# Side-chain edits in a minibinder against a ChsH2 zinc ribbon protein

The starting design was a 69-residue helical minibinder, and its target was a bacterial ChsH2 rubredoxin-like zinc ribbon domain-containing protein.

Target sequence: MIDFSMYELKEPKISAYRCESCGTLYYPAPMVCKTCNCRRDPVTDRGWEKFDLEGPCTLLSWTRLWNLPEGYTKKNMLFGIVEFENGLRASGQLEVDEPKTGMKLVSTVVESDERPGNPVKVFVFKQ

Starting binder: SNSPILYAIFYIRDVAIQLADEGDRDKAIKVMDDMQRDLEEEVKKDPDLKDYLDFFEQLKALFLRFINQ

Backbone model:
């Protein structure tokens, strides 16, 4: 039986990590767990569980960026730092009307189209 | 297009946020300072990269405001 789920277009995801020895969560993945000193092999990630960093989050801080690199279609963008429900923090673009600290957002991930075979994944946070 | 530079900028930014949240404020600032220095050296080699340095400096400013709250 062919698994038709393999033919669906998959949304990009950004991974967070759990040290399997002590359960401490990280984003991005460290080379050494600061709780239990377990080392991560960056090739295999043995002893470290990957999971998708996604879902509801809270806006902690934000700014408007006015000078964007070449290739951006917008003249500026809103950018912020958020905290997910699991306590991990990340940053990314905001798609909101009026950003306010404490605002509830939901994360998405987009890929850059400019590097076939190795796209850059970034967070976008929406109202 | 300089996707590897953008990846490095985004990665270092979230590393710094993580370090600050873990109480390693000095290491977080050093990571941001080191990245800025590396970008400044790249701009000397290729002035067209100035846009990436300017972009990073704005992200660093946001980070510094965040950790000083």
């Amino acid at each position: 039986m062919i698994d038709f789920s393999m033919y669906e277009l998959k949304e990009p995801k950004i991974s967070a990590y759990r040290c399997e020895s002590c359960g401490t969560l990280y984003y991005p993945a460290p080379m050494v767990c600061k709780t239990c000193n377990c080392r991560r092999d960056p090739v295999t990630d043995r002893g470290w569980e990957k999971f998708d960093l996604e879902g509801p989050c809270t806006l902690l801080s934000w700014t408007r960026l006015w000078n964007l690199p070449e290739g951006y279609t917008k003249k500026n963008m809103l950018f912020g730092i958020v905290e997910f429900e699991n306590g991990l923090r990340a940053s990314g673009q905001l798609e909101v009307d009026e950003p306010k600290t404490g605002m509830k957002l939901v994360s998405t991930v987009v890929e850059s189209d400019e590097r076939p075979g190795n796209p850059v994944k970034v967070f976008v946070f929406k109202q | 297009s300089n996707s590897p530079i953008l990846y490095a900028i985004f990665y270092i930014r979230d590393v710094a946020i993580q370090l600050a949240d873990e109480g390693d404020r000095d290491k977080a600032i050093k990571v941001m300072d080191d990245m800025q220095r590396d970008l400044e050296e790249e701009v000397k080699k290729d002035p067209d990269l100035k846009d990436y340095l300017d972009f990073f400096e704005q992200l660093k400013a946001l980070f510094l405001r965040f950790i000083n709250q």

All structures and binding effects here were computed, not measured, and could be mistaken.

The binder presented its first and third helices to the target. Helix 1 ran from target Val120 and Val122, past Ser91, Tyr27 and Pro28, to Arg89 and Lys34. Helix 3 lay along the target strand from Leu60 to Leu65 and the loop that follows it. Each step edited the incumbent, the best design up to that point, and was compared with it.

## 1. Gln58Phe + Phe66Ala

The Gln58Phe + Phe66Ala variant was predicted to be by far the weaker binder. The model could not place it reliably, so only the old contacts offered clues. In helix 3, Gln58 had hydrogen-bonded to the backbone of target Trp66 and Asn67, which a phenylalanine side chain cannot do. Phe66 had covered target Leu60, Ser61, Ile81 and Arg89, a patch too broad for alanine. Either loss could have been responsible.

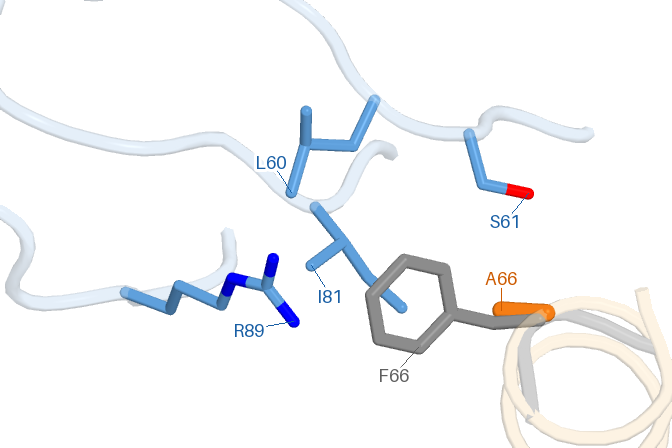
Phe66Ala laid onto the earlier pose near target Leu60, Ser61, Ile81 and Arg89, with the old side chain gray, the new one orange and target residues blue. These views use one predicted model apiece and draw its polar contacts as dashes; the text goes by what most predictions agree on, which may be fewer bonds.

## 2. Phe55His + Gln58Met + Leu59Arg + Phe66Val

Per the model, binding after these helix 3 edits moved sharply downward. No dependable pose emerged. Phe55 had rested on target Leu65, Leu68, Pro69 and Met77, and Leu59 on Leu65 and Phe79. Histidine and arginine plausibly suited this oily surface poorly, but the variant also gave up the hydrogen bonding of Gln58 and the bulk of Phe66.

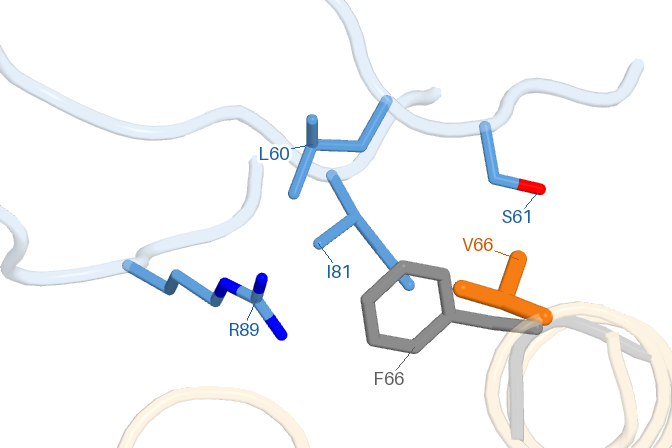
Phe66Val laid onto the earlier pose, beside target Leu60, Ser61, Ile81 and Arg89.

## 3. Ser3Asp + Asp14Asn

After Ser3Asp + Asp14Asn, the modelled binder held the target more loosely than the incumbent did. Asp3, in the N-terminal loop, gained a salt bridge with target Arg115. In helix 1, Asn14 kept the aspartate's hydrogen bonds to target Tyr27 and Ser91 but lost contact with Pro28, and the pose shifted. A charged carboxylate may accept those bonds better than a neutral amide, although this step did not isolate that effect.

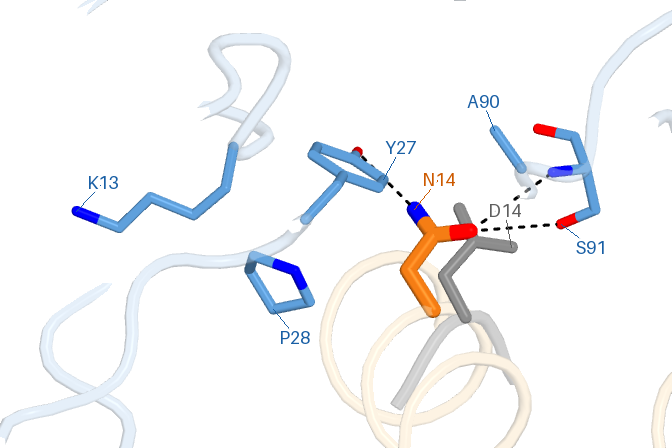
Asp14Asn with target Tyr27, Pro28 and Ser91.

## 4. Tyr7Ile + Gln18Phe + Asp54Tyr + Leu59Ile

These edits were expected to weaken binding greatly. The variant's placement was too uncertain to interpret. Binder Tyr7 and Asp54 had only grazed the target, whereas Gln18 had hydrogen-bonded to the backbone of target Tyr27 and Pro28, and Leu59 had lain against Leu65 and Phe79. Removing the amide at 18 and changing the branching at 59 were therefore the likelier causes.

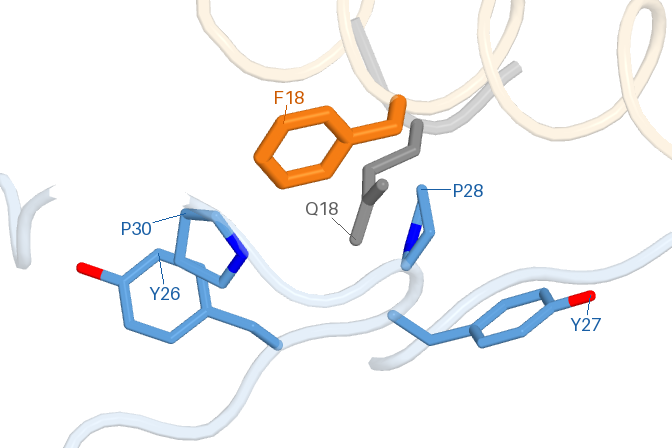
Gln18Phe near target Tyr26, Tyr27 and Pro28.

## 5. Gln18Met + Gln69Asn

The predicted affinity of Gln18Met + Gln69Asn came out behind the incumbent's. Met18 fitted against target Tyr26, Tyr27 and Pro28 but could not replace the glutamine's backbone hydrogen bonds. Binder Glu22 also lost its salt bridge with target Lys34. The C-terminal residue 69 had been marginal to begin with, suggesting that the cost lay mainly in exchanging polar bonds for nonpolar contact at 18.

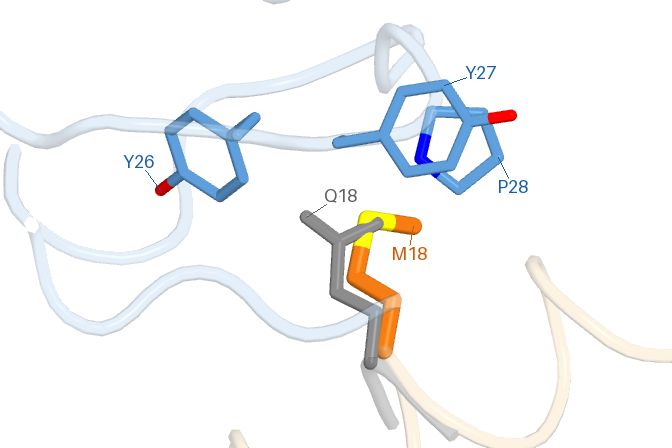
Gln18Met against target Tyr26, Tyr27 and Pro28.

## 6. Ser3Asn + Asp51Ser

With Ser3Asn + Asp51Ser, the calculation showed tighter binding. In helix 3, Asp51 had placed a negative charge near target Glu70. Ser51 removed that charge, stayed against Pro69 and hydrogen-bonded to the Glu70 backbone. Asn3 only brushed the target, so trading repulsion for a hydrogen bond was the likelier explanation. Both edits were carried forward.

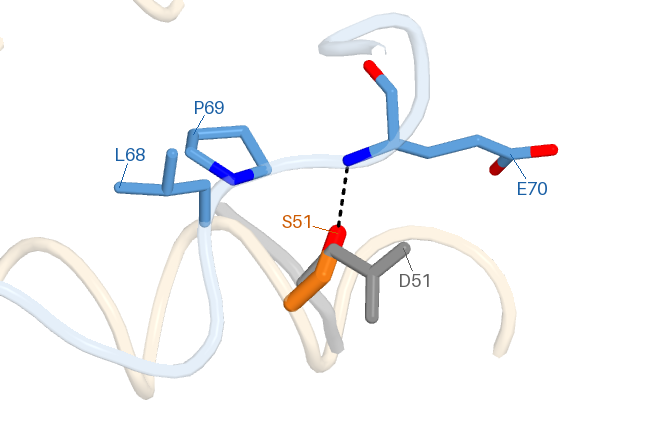
Asp51Ser beside target Leu68, Pro69 and Glu70.

## 7. Asp14Tyr + Glu22Arg

The Asp14Tyr + Glu22Arg variant was modelled as a much weaker binder than the incumbent. Tyr14 touched target Pro12 and Pro28, but the hydrogen bonds to Tyr27 and Ser91 were gone. The pose shifted, and binder Phe10, Tyr11 and Arg13 also lost contacts, as though the large ring had displaced helix 1. Arg22 stayed against target Lys34, bringing positive charges together, which may have added to the cost.

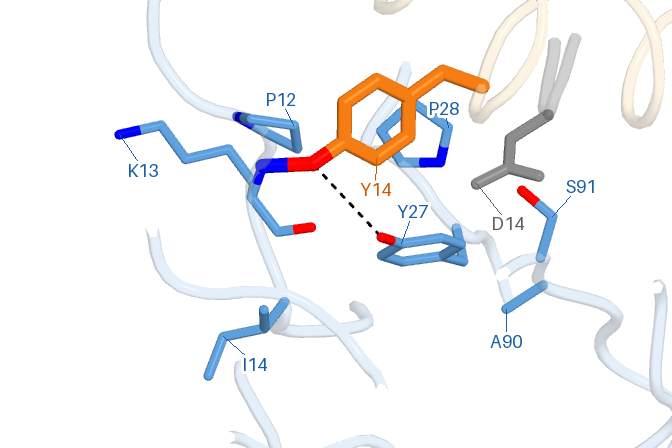
Asp14Tyr among target Pro12, Tyr27, Pro28 and Ser91.

## 8. Ser1Val + Leu6Ala + Glu22Phe + Phe66Met

Computed binding after these edits fell steeply. The model settled on no trustworthy arrangement. Ser1 had lacked a lasting contact in the incumbent, but Leu6 had touched target Tyr72, Glu22 had met Lys34, and Phe66 had covered Leu60, Ser61 and Ile81. With several separate sites altered together, the loss could not be assigned to any one.

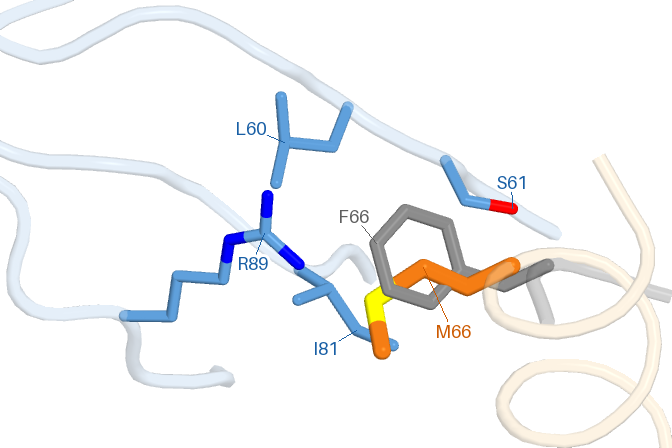
Phe66Met laid onto the earlier pose, near target Leu60, Ser61 and Ile81.

## 9. Pro4Gly + Tyr52Trp

After Pro4Gly + Tyr52Trp, the binder was predicted to grip the target more tightly than the incumbent did. In helix 3, the larger ring of Trp52 kept the contact with target Pro69 and also reached Arg115. Gly4 made little contact itself, but neighboring Asn3 gained hydrogen bonds to target Arg115 and the Pro119 backbone, perhaps because glycine freed the start of helix 1. Either edit could have helped, and both were kept.

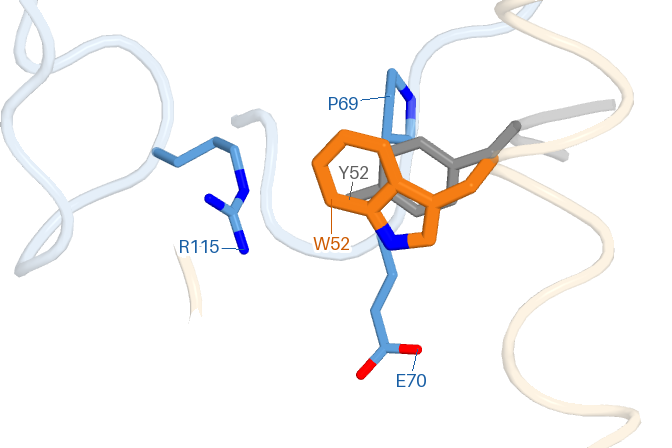
Tyr52Trp with target Pro69, Glu70 and Arg115.

## 10. Tyr7Asn + Glu41Gln

Tyr7Asn + Glu41Gln was expected to leave binding about as it was. Binder Tyr7 had lain against target Glu11, Pro12 and Val120, while the smaller asparagine only skimmed Val120. Position 41, in helix 2, made no persistent contact in either form. The ring's contacts apparently contributed little, and the incumbent stayed.

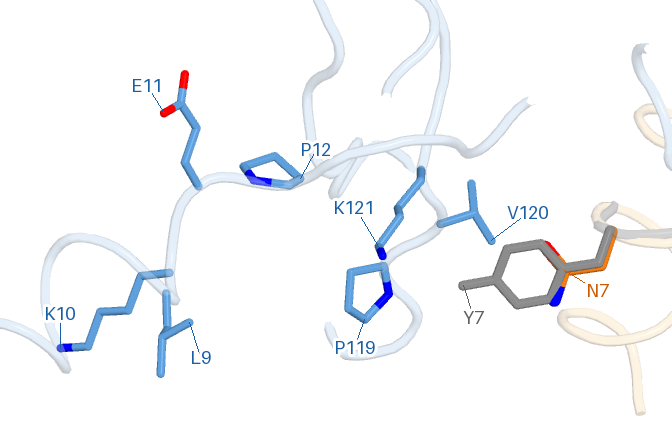
Tyr7Asn near target Glu11, Pro12 and Val120.

## 11. Gly4Glu + Glu42Arg

The computed affinity of Gly4Glu + Glu42Arg came out roughly even with the incumbent's. Arg42, in helix 2, touched target Met1 and Phe4 and hydrogen-bonded to the Ile2 backbone. Binder Glu4 met target Phe4 and Ser5 but sat near the like-charged Glu8. Repulsion may have offset the gains, or the target's N-terminal tail may simply offer little support. Neither edit was retained.

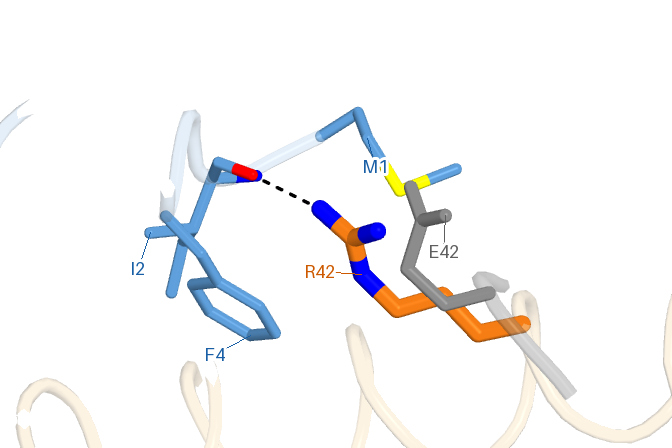
Glu42Arg beside target Met1, Ile2 and Phe4.

## 12. Tyr7Asn + Phe10Tyr + Ile12Tyr + Arg13Met

With these helix 1 edits, the model gave tighter binding. Tyr10 touched target Phe79 and Val120 as well as the phenylalanine's partner, Val122. Met13 gave up the arginine's hydrogen bonds to target Ser91 and its contact with Phe79, settling against Ile81 and Ser91. Asn7 touched Val120, and Tyr12 had no regular partner on the target.

Tyr7Asn had been part of a neutral pair in step 10, so better coverage of the hydrophobic strands by residues 10 and 13 was a reasonable inference, though neither was tested alone. All four edits entered the incumbent.

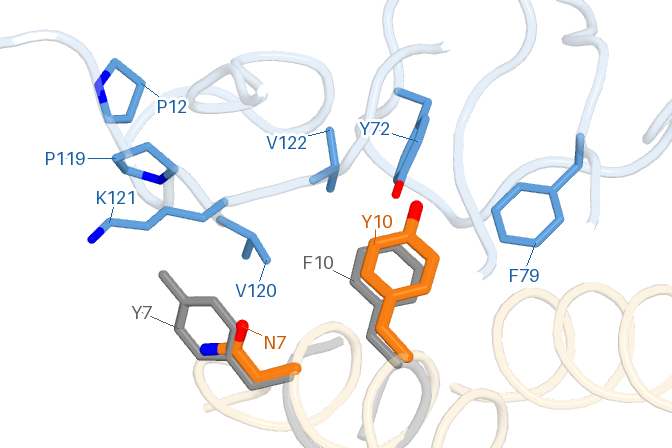
Tyr7Asn and Phe10Tyr with target Pro12, Phe79, Val120 and Val122.

## 13. Val15Met + Phe66Leu

The Val15Met + Phe66Leu variant was predicted to be neither appreciably stronger nor weaker than the incumbent. Leu66 preserved the contacts with target Leu60, Ser61 and Ile81, suggesting that this patch did not require an aromatic ring. Met15 made less contact with target Pro28 than valine had, at no evident cost. The incumbent was unchanged.

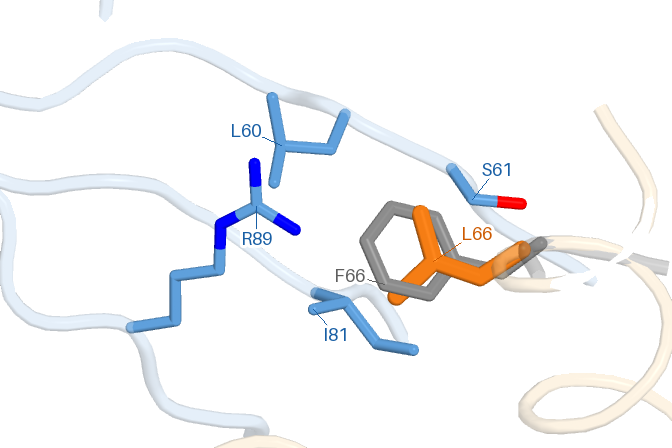
Phe66Leu against target Leu60, Ser61 and Ile81.

## 14. Ile17His + Gln18Met + Asp24Trp + Gln58Asn

In the model, these edits sent binding far downward. His17 kept target Ile81 but lost Arg89. Met18 touched only Pro28, without the glutamine's backbone hydrogen bonds, and Trp24 forfeited the loop's salt bridge with target Lys34. Asn58, shorter than glutamine, no longer bonded to the backbone of target Trp66 and Asn67. These losses probably added up, and the one at 18 echoed step 5.

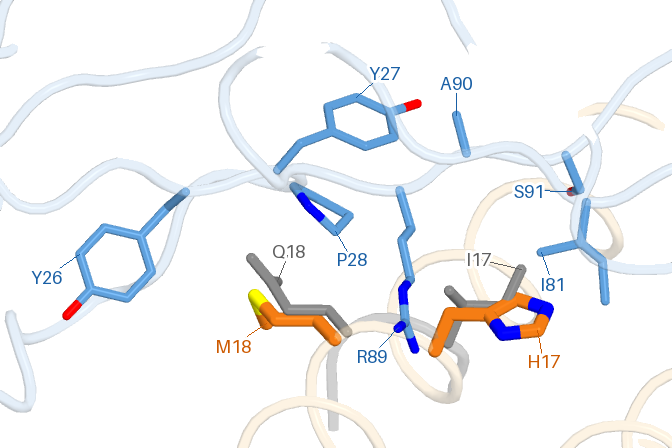
Gln18Met and Ile17His near target Tyr27, Pro28, Ile81 and Arg89.

## 15. Asp21Ser + Trp52Tyr

After Asp21Ser + Trp52Tyr, the binder was computed to hold on about as tightly as the incumbent did. Ser21 replaced a salt bridge to target Arg89 with a hydrogen bond. Tyr52 kept target Pro69 and lost Arg115, while binder Asn3 regained a hydrogen bond to that arginine. Such compensation might explain the tie, which cautioned against crediting step 9 to tryptophan alone. The edits were not adopted.

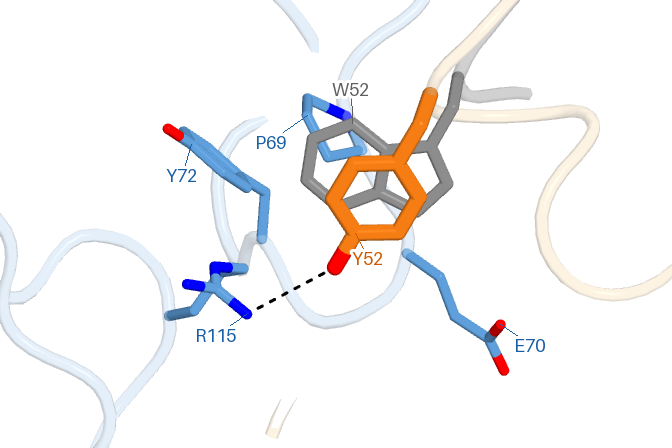
Trp52Tyr beside target Pro69 and Arg115.

## 16. Leu6Trp + Asp14Trp

Leu6Trp + Asp14Trp was expected to weaken binding. Trp6 spread from target Val120 to Pro12, Tyr72, Arg115 and Val122, and hydrogen-bonded to Tyr72. Trp14 lay against target Lys13, Tyr27 and Pro28 but lacked the aspartate's hydrogen bonds. The pose shifted, and binder Tyr10 left target Phe79 and Val120. The added surface apparently did not repay these losses, and the incumbent stood.

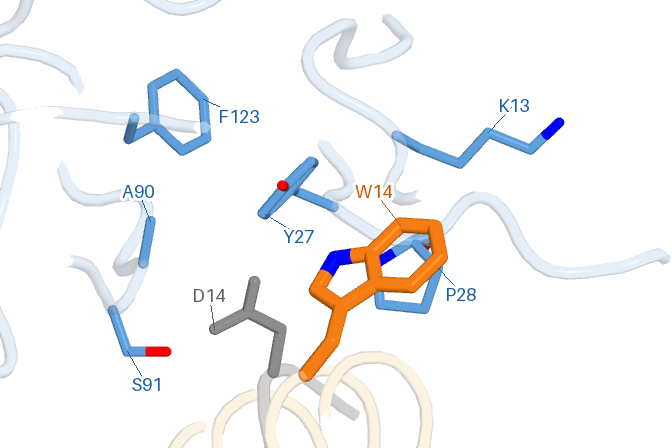
Asp14Trp among target Lys13, Tyr27, Pro28 and Ser91.

## The resulting design

The best design came from step 12 and carried Ser3Asn + Pro4Gly + Tyr7Asn + Phe10Tyr + Ile12Tyr + Arg13Met + Asp51Ser + Tyr52Trp. It was predicted to bind far better than the start, with a confidently modelled interface.

Final binder: SNNGILNAIYYYMDVAIQLADEGDRDKAIKVMDDMQRDLEEEVKKDPDLKSWLDFFEQLKALFLRFINQ

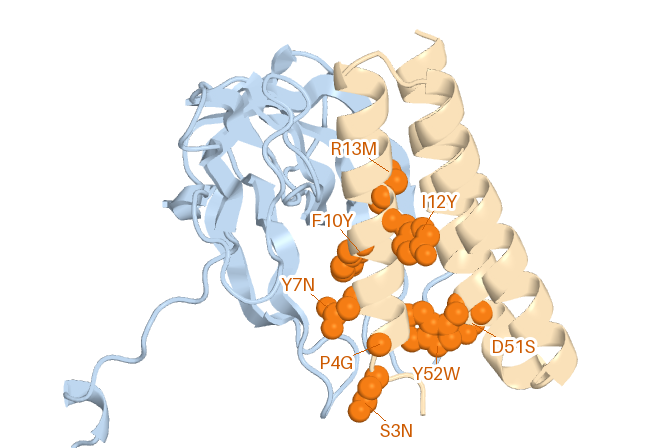
The final complex, with the target pale blue, the binder pale orange and side chains that differ from the start as orange spheres.

## What this target wants from a binder

The predictions favored polar anchors around a hydrophobic center. The best-supported anchors were binder Asp14, bonded to target Tyr27 and Ser91, and Gln18, bonded to the backbone of Tyr27 and Pro28. Gln58 played a similar role at target Trp66 and Asn67. Every variant replacing one of these fared worse, although always with other edits present.

For the center, the models favored nonpolar side chains at binder positions 17, 55, 59, 62 and 66, facing target Leu60, Leu65, Phe79 and Ile81, with Tyr10 and Met13 extending the coverage. Phenylalanine or leucine served at 66, and tyrosine or tryptophan at 52. At the edges, the predictions favored a small neutral hydrogen-bonding residue at 51 and were consistent with keeping acids at 22 and 24 near target Lys34.

They argued against negative charge beside target Glu70, bulky rings at 14, nonpolar replacements at 18, and probably small side chains at 66 or charged ones at 59. Extra contact area did not appear worth the loss of a well-placed polar anchor.